The starting design is a 121-residue nanobody (VHH) modelled against a largely helical site on a Bacillota protein, an Rpn family recombination-promoting nuclease/putative transposase.

Target sequence, possibly a single domain: MSDPIMKEVVNAEMAFTEDEIMRRQYAQREKALRDYRSDMAEARREEKSFIAVNMLRMGMDISLIAKATGLAETEVELLRKKLP

Starting nanobody: QVQLVESGGGVVQPGRSLRLSCAASGFISSIRVMGWYRQAPGKQRELVARISILIDTTMYADSVKGRFTISRDNSKNTMYLQMNSLKPEDTAVYYCAALTRSPSGEYGRHWGQGTQVTVSS

The two are predicted to dock like this:
């Protein structure tokens, strides 16, 4: 098919499809990075809770535990209530 | 050193339910967060739901809120995903994931082998 008009239509459609694929791949990579960073932040926050539980078992004051771990005192109190 | 084994996938009609399980073994004391990811053909893995190990803080992707529920049975070292009101767009391979903290303080993410969920009419 040597019709110049049909050649231009096919090329434009192919170019549009390429742009759409690249934008979709970029958005998917950005979401994957956000998900990973969110997962890691939650893991680091959970580690603070593990440390706080250890400090509670040592008999430390809630206000000191909160200051040392960065948790709110209300969060440390909730952890204390979950301990036997 | 953490091993994760998923089960419970299958083929179901839209509107039905499935329950996925993920059994954790090995160095499970290193686990801080567990979660479910899914990967549809031609797409990257995306977070579906996550639960923290000690305080059970949950997070859900917007697309599954109100339909999916993540939970844990600590006595069995098993995490679950209850999937209700399933839609064709939920079709994917579902992966269990665990975020761990090594004794040296390094964080890592570990994956199971995946279980196929297919929702078709």
């Amino acid at each position: 098919m040597s019709d110049p008009i049909m050649k231009e239509v096919v090329n434009a459609e192919m170019a549009f499809t390429e742009d759409e694929i690249m934008r979709r791949q970029y958005a998917q990579r950005e979401k994957a990075l956000r998900d990973y960073r969110s997962d890691m932040a939650e893991a680091r926050r959970e580690e603070k809770s593990f440390i706080a539980v250890n400090m509670l078992r040592m008999g430390m004051d809630i206000s000191l535990i909160a200051k040392a771990t960065g948790l709110a005192e209300t969060e440390v109190e909730l952890l204390r209530k979950k301990l036997p | 050193q953490v091993q994760l084994v998923e089960s419970g996938g299958g083929v179901v009609q839209p509107g039905r339910s499935l329950r996925l399980s993920c059994a954790a073994s090995g160095f499970i004391s290193s686990i801080r967060v567990m979660g479910w990811y899914r990967q549809a053909p031609g797409k990257q893995r995306e977070l579906v739901a996550r639960i923290s190990i000690l305080i059970d803080t949950t997070m859900y992707a917007d697309s599954v809120k109100g339909r999916f529920t993540i939970s844990r049975d600590n006595s069995k070292n098993t995490m679950y995903l209850q999937m209700n009101s399933l839609k064709p767009e939920d079709t994917a391979v579902y992966y269990c994931a665990a975020l761990t903290r090594s004794p040296s303080g390094e964080y890592g993410r570990h994956w199971g082998q995946g279980t196929q969920v297919t929702v078709s009419s």

Numbering runs sequentially along each chain and follows no antibody scheme. Residues belong to the binder unless marked as the target's. All structures here are predictions, and the binding outcomes are computed from them, not measured.

Four arginines meet acidic target side chains: R32 in CDR1 and R101 in CDR3 form salt bridges with target E47, while R50 in CDR2 and R109 in CDR3 pair with target D39. In CDR2, S52 and the backbone of residues 53 to 55 hydrogen-bond to target E46, and L54 lies against target S49, F50 and L79. Framework residues reach the target between Q28 and D39.

Each variant is built from and compared with the reference, meaning the best design so far.

## Variant 1: R32W and R109V

Would swapping the starting design for the R32W, R109V variant improve predicted binding?

Result: No, a large setback. R32 normally pairs with target E47, and R109 with target D39. Neither tryptophan nor valine can form a salt bridge, which may be why the variant has no reliable placement on the target.

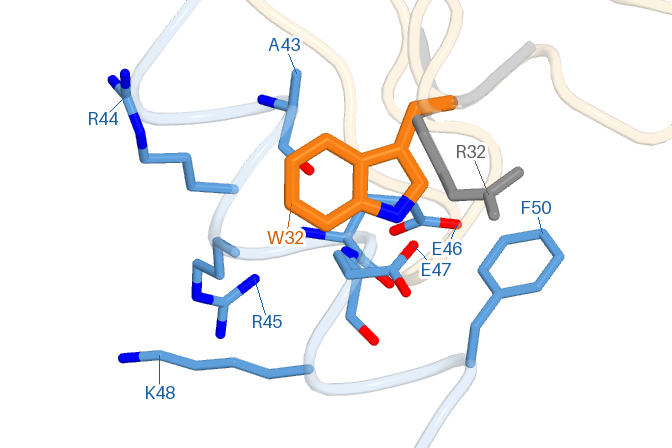
R32W overlaid on the earlier pose near target E46, E47 and F50, with the old side chain gray, the new one orange and target residues blue. Each close-up shows one of several predicted models, with close polar atoms joined by dashes; the discussion ignores those that don't recur across predictions.

## Variant 2: S52N and T57L

Could S52N and T57L, both in CDR2, give the binder a tighter hold?

Result: No, a far looser hold is predicted. In the reference, S52 hydrogen-bonds to target E46 and T57 only grazes target E42. The variant's position is uncertain; its larger side chains might disturb the loop's fit.

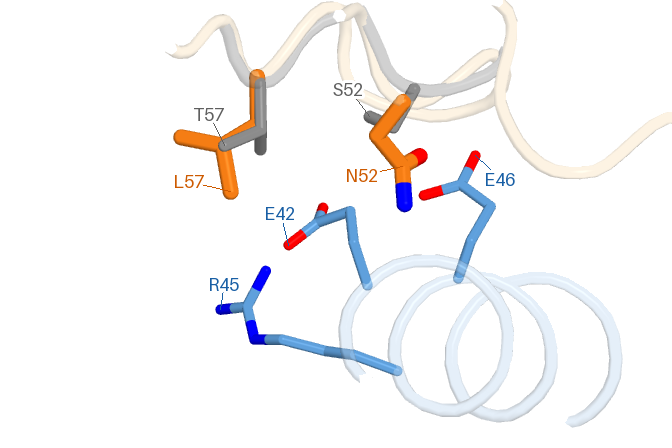
S52N and T57L overlaid on the earlier pose, beside target E42, R45 and E46.

## Variant 3: D56G

Does the D56G variant bind less or more avidly than the reference?

Result: More avidly, by prediction, and it becomes the reference. Neither aspartate nor glycine at this CDR2 position keeps a steady target contact, but neighbouring I55 now rests against target S49. Glycine may let the loop settle, or it may help to remove a negative charge near an acidic surface.

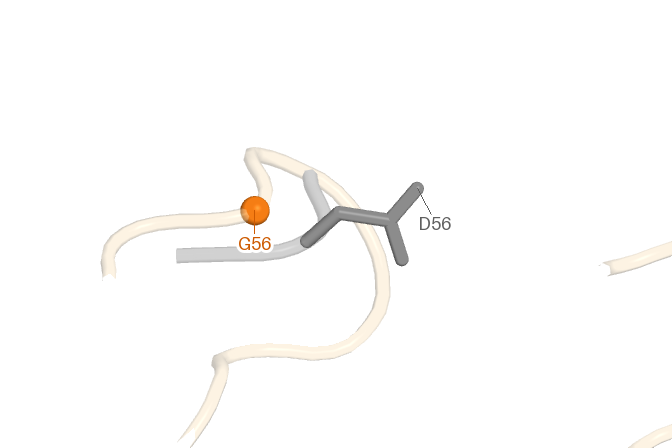
D56G, with no target residue near enough to be drawn.

## Variant 4: R50N and S52K

Would adopting R50N and S52K improve the design?

Result: No, a predicted setback. R50 forms salt bridges with target D39 and E42 and a hydrogen bond to target S38, whereas the shorter N50 just brushes E42. K52 gains a bridge to target E42 but lacks serine's hydrogen bond to target E46. The new charge pair apparently cannot cover these losses.

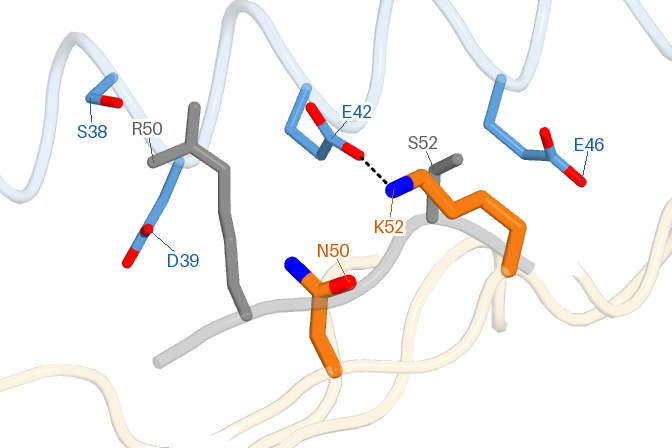
R50N and S52K with target S38, D39, E42 and E46.

## Variant 5: S52R and I55W

Could S52R together with I55W tighten the hold on the target?

Result: Yes, the modelled hold is tighter, and both substitutions carry forward. Where serine offered a hydrogen bond to target E46, R52 forms salt bridges with target E42 and E46, despite lying near the positive target R45. W55 keeps the backbone bond to target E46, loses the one to K82, hydrogen-bonds to target S49 and spreads over target E75, L78, L79 and K82. Charge pairing, broader packing or both could explain the gain.

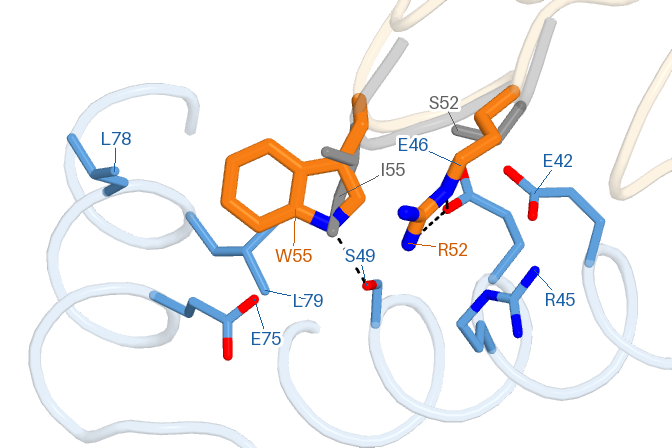
S52R and I55W among target E42, R45, E46, S49, E75, L78 and L79.

## Variant 6: G108M

Is the variant with G108M in CDR3 expected to bind less or more avidly?

Result: Less avidly. G108 lightly touches target M40, and methionine finds no lasting partner. L99 and Y107 gain contact with target M40, while R52 loses its packing against target E42. These mixed shifts do not clearly explain the decline.

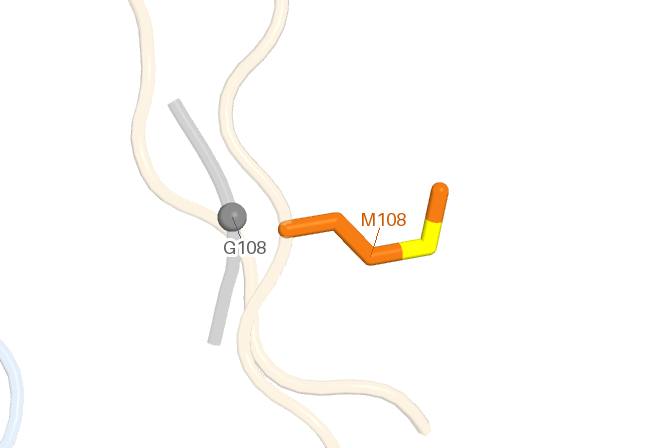
G108M, with no target residue within drawing range.

## Variant 7: V33Y and W55I

Would trading the reference for the V33Y, W55I variant be an improvement?

Result: No, a large predicted setback, with no dependable binding arrangement. V33 in CDR1 sits against target E42, where tyrosine may be too bulky. Isoleucine also lacks the broad ring that W55 lays over target L78 and L79. Either change could be responsible.

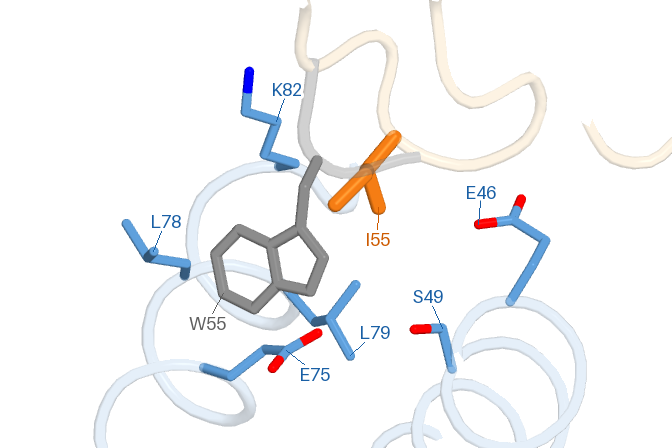
W55I with target E46, S49, E75, L78, L79 and K82.

## Variant 8: R32H and R101Y

Could R32H and R101Y strengthen the binder's grip?

Result: No, the predicted grip is much looser. Both arginines form salt bridges with target E47, and their replacements are largely uncharged at neutral pH. Leaving that glutamate without either partner plausibly explains why no convincing complex emerges.

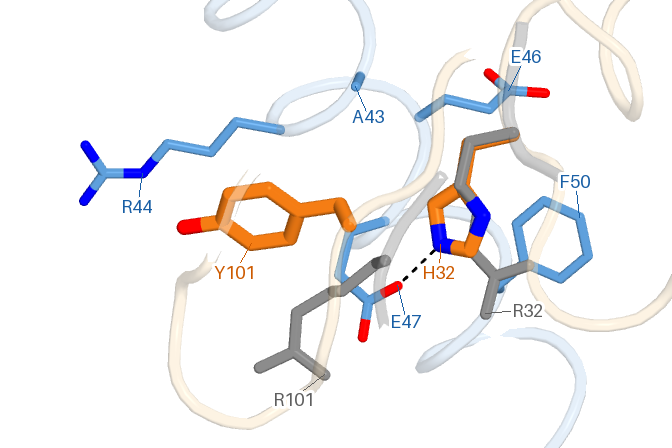
R32H and R101Y around target A43, R44, E46, E47 and F50.

## Variant 9: W55I and R109Y

With W55I and R109Y, does the nanobody bind less or more avidly?

Result: Far less avidly, according to the prediction. The substitutions remove the tryptophan ring from target L78 and L79 and the arginine that pairs with target D39. The variant cannot be placed with confidence, and this comparison alone cannot separate the two effects.

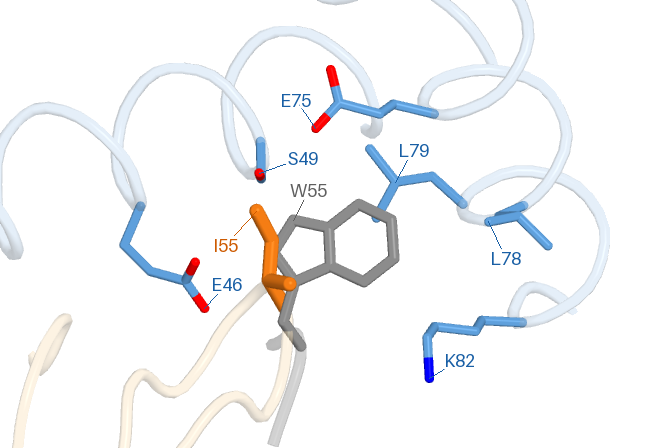
W55I superimposed on the earlier pose, near target E75, L78, L79 and K82.

## Variant 10: R50L and R109K

Would switching to R50L and R109K improve predicted binding?

Result: No, a major setback, leaving the binding geometry unresolved. In the reference, both arginines pair with target D39, and R50 also hydrogen-bonds to target S38. Lysine retains a positive charge, but leucine can make neither polar interaction, so R50L is the likelier cause on chemical grounds.

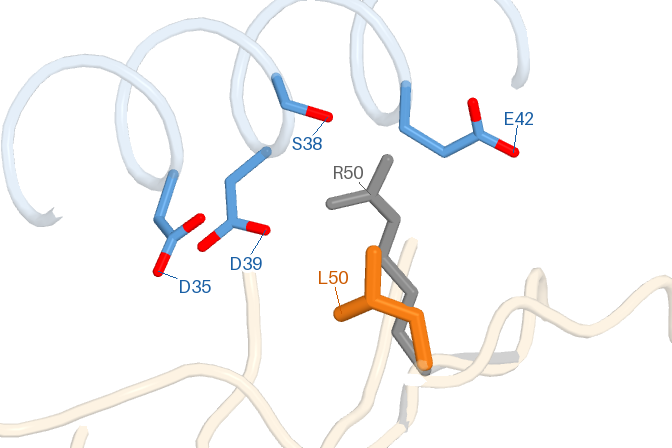
R50L overlaid on the earlier pose, beside target D35, S38, D39 and E42.

## Variant 11: R52K

Could R52K alone give a tighter hold?

Result: No, the computed hold is looser. Lysine keeps the salt bridge to target E42 but loses the one to target E46, and W55 loses its hydrogen bonds to target E46 and S49. Charge alone seems insufficient here: arginine's wider, branched tip may engage the glutamate in a way that also steadies the loop.

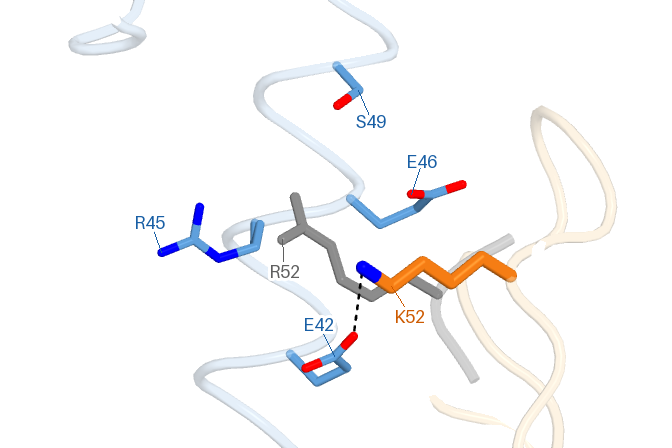
R52K with target E42, R45, E46 and S49.

## Variant 12: R32E and R52L

Do R32E and R52L make binding less or more avid?

Result: Much less avid in the prediction, which yields no trustworthy placement. The two arginines supply salt bridges to target E42, E46 and E47. E32 would probably be repelled by this acidic patch, and L52 has no charge to offer it.

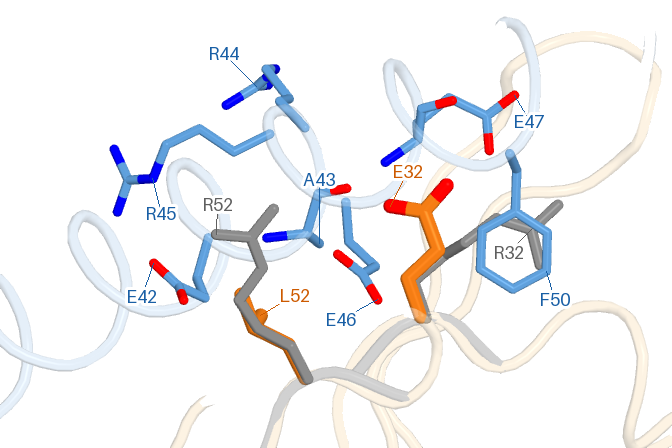
R32E and R52L set onto the earlier pose, near target E42, E46, E47 and F50.

## Variant 13: W55L and R109Y

Would replacing the reference with the W55L, R109Y variant improve the design?

Result: Yes, a predicted improvement, and this is the new reference. L55 covers less than tryptophan, touching target E75 and L79, but its backbone now bonds to target K82 as well as E46. The L54 backbone also gains a bond to target K82. Y109 exchanges the salt bridge with target D39 for a hydrogen bond and lies against target Y36, D39 and M40.

Variant 9 differs only in having isoleucine at 55, so leucine is strongly preferred in this setting. Isoleucine branches closer to the backbone and may hinder the loop, although its acceptable fit in the starting design suggests that this depends on the other residues.

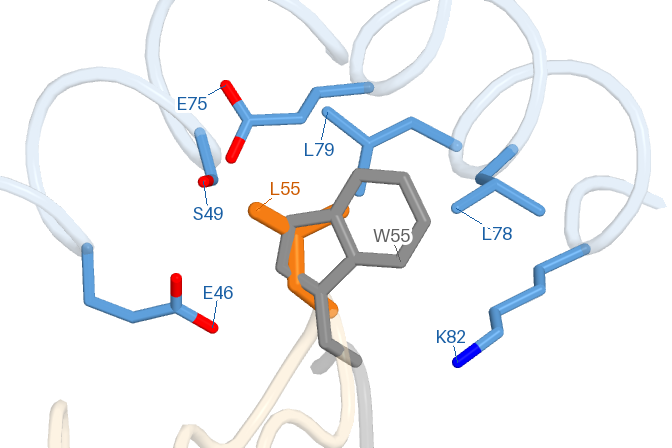
W55L with target E46, S49, E75, L78, L79 and K82.

## Variant 14: R32V and L55W

Could R32V with L55W hold the target more tightly?

Result: No, a far looser hold is expected. V32 still touches target A43, E46, E47 and F50 but forms no salt bridge. W55 reaches target L78, while residues 54 and 55 lose their backbone bonds to target K82. Since tryptophan serves well in variant 5, the missing charge at 32 is a plausible main cost, though it is not isolated.

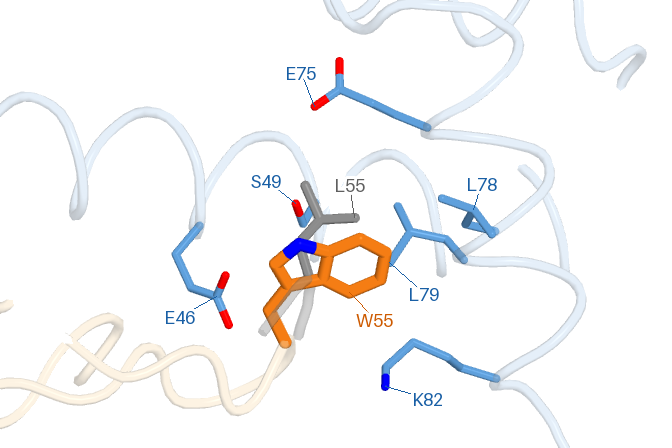
L55W beside target E46, S49, E75, L78, L79 and K82.

## Variant 15: R50L

Does R50L by itself make the nanobody bind less or more avidly?

Result: Far less avidly, as modelled, with no settled position on the target. Leucine can replace neither the salt bridge to target D39 nor the hydrogen bond to target S38. This single substitution ties the loss to position 50 and supports the reading of variant 10.

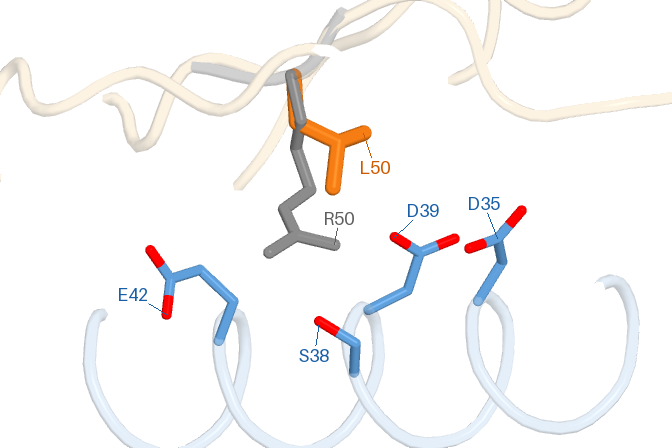
R50L superimposed on the earlier pose, with target D35, S38, D39 and E42.

## Variant 16: L54I and L55Y

Would taking on L54I and L55Y improve the reference?

Result: No, a large predicted setback. The two leucines bond through their backbones to target E46 and K82, while their side chains meet target S49, F50, E75 and L79. The variant has no reliable fit to inspect, but altered branching at 54 or a rigid ring at 55 could upset this arrangement.

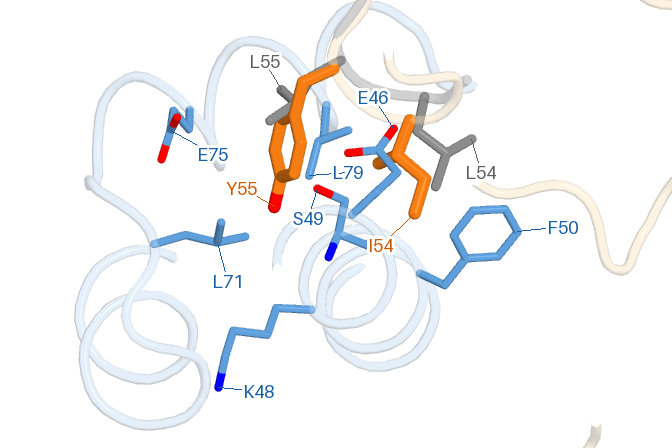
L54I and L55Y overlaid on the earlier pose, near target E46, S49, F50, E75 and L79.

## Variant 17: R32Q and Y109W

Could R32Q and Y109W produce a firmer hold?

Result: No, the predicted hold is much weaker. Q32 keeps contact with target A43 and F50, but a hydrogen bond to the backbone of target E47 replaces the salt bridge. W109 touches target D39 without tyrosine's hydrogen bond or its packing against target Y36 and M40. Both losses may contribute.

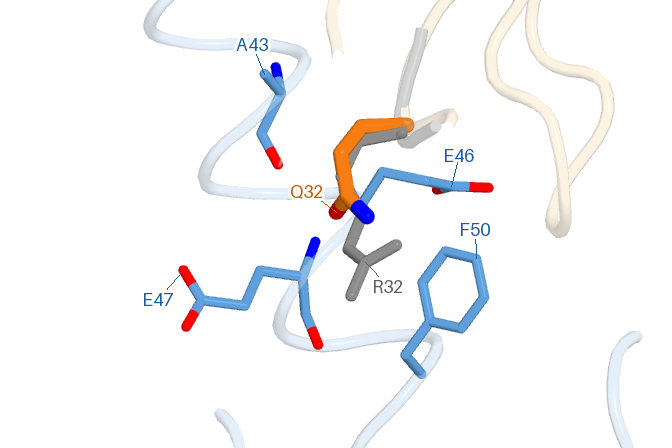
R32Q with target A43, E46, E47 and F50.

## Variant 18: R52Y and Y109D

Is binding less or more avid with R52Y and Y109D?

Result: Far less avid by computation, and the binder's placement is uncertain. R52 pairs with target E46 and hydrogen-bonds to target S49; tyrosine cannot supply that charge. D109 removes the ring lying against target Y36 and M40 and would probably repel target D39.

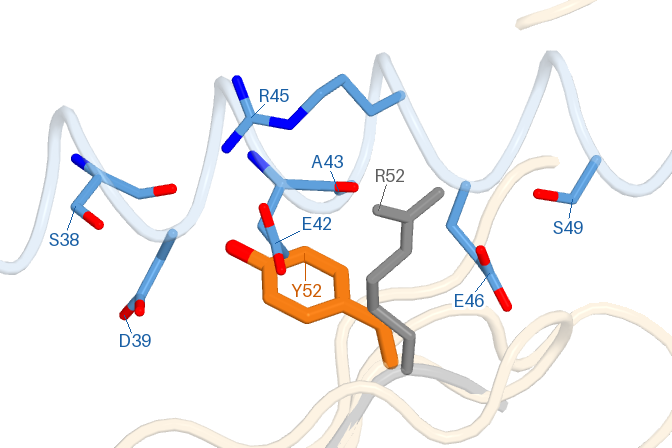
R52Y set onto the earlier pose, near target E42, R45, E46 and S49.

## Variant 19: R52Q and L54W

Would exchanging the reference for the R52Q, L54W variant improve binding?

Result: No, a large setback is predicted, without a credible bound arrangement. Neutral glutamine cannot keep the salt bridge to target E46, and tryptophan may crowd the space that L54 occupies beside target S49 and F50.

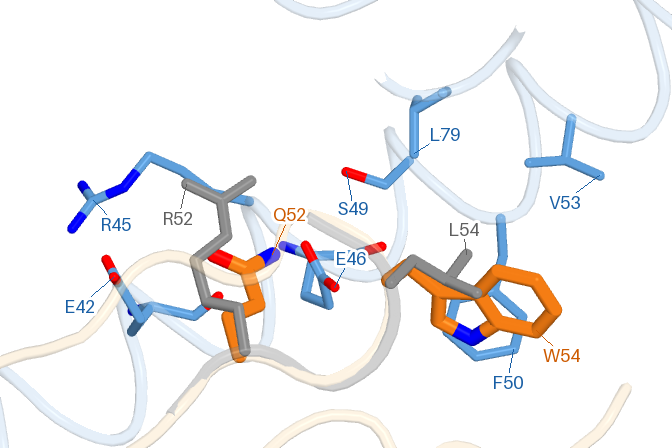
R52Q and L54W overlaid on the earlier pose, near target E42, E46, S49, F50 and V53.

## The final design

Variant 13 is the best overall and is predicted to bind far better than the start. It carries D56G, S52R, I55L (by way of tryptophan) and R109Y.

Final sequence: QVQLVESGGGVVQPGRSLRLSCAASGFISSIRVMGWYRQAPGKQRELVARIRILLGTTMYADSVKGRFTISRDNSKNTMYLQMNSLKPEDTAVYYCAALTRSPSGEYGYHWGQGTQVTVSS

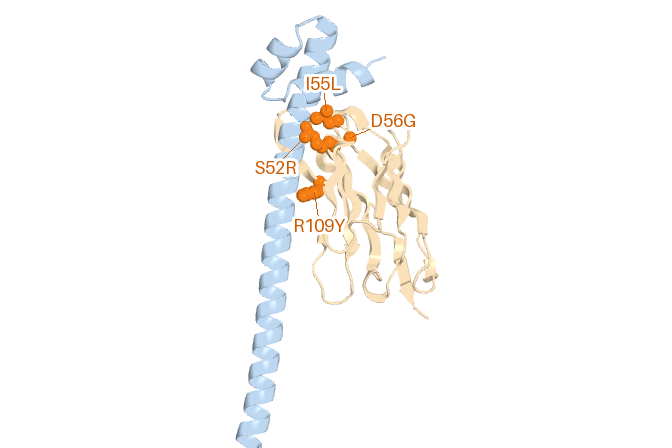
The whole final complex, with the target pale blue, the binder pale orange and side chains that differ from the start as orange spheres.

## What this target wants from a binder

The predictions favor arginines facing the target's acidic helix: R50 at target D39, R52 at target E42 and E46, and R32 with R101 at target E47. Single substitutions support R50 and R52, and at 52 even lysine falls short. Every variant lacking R32 fares far worse, but the evidence for R32 and R101 comes only from paired changes.

Around these charges, the predictions favor a CDR2 backbone that can hydrogen-bond to target E46 and K82, with leucines at 54 and 55 against target F50 and L79, and glycine at 56. Alongside L55, tyrosine suits position 109, where it combines packing with a hydrogen bond to target D39.

They argue against neutral or acidic replacements for those four arginines, methionine at 108, and isoleucine at 55 in the final setting. Larger aromatic residues at 33 and 54, and aspartate or tryptophan at 109, also look unfavorable, though none is tested alone.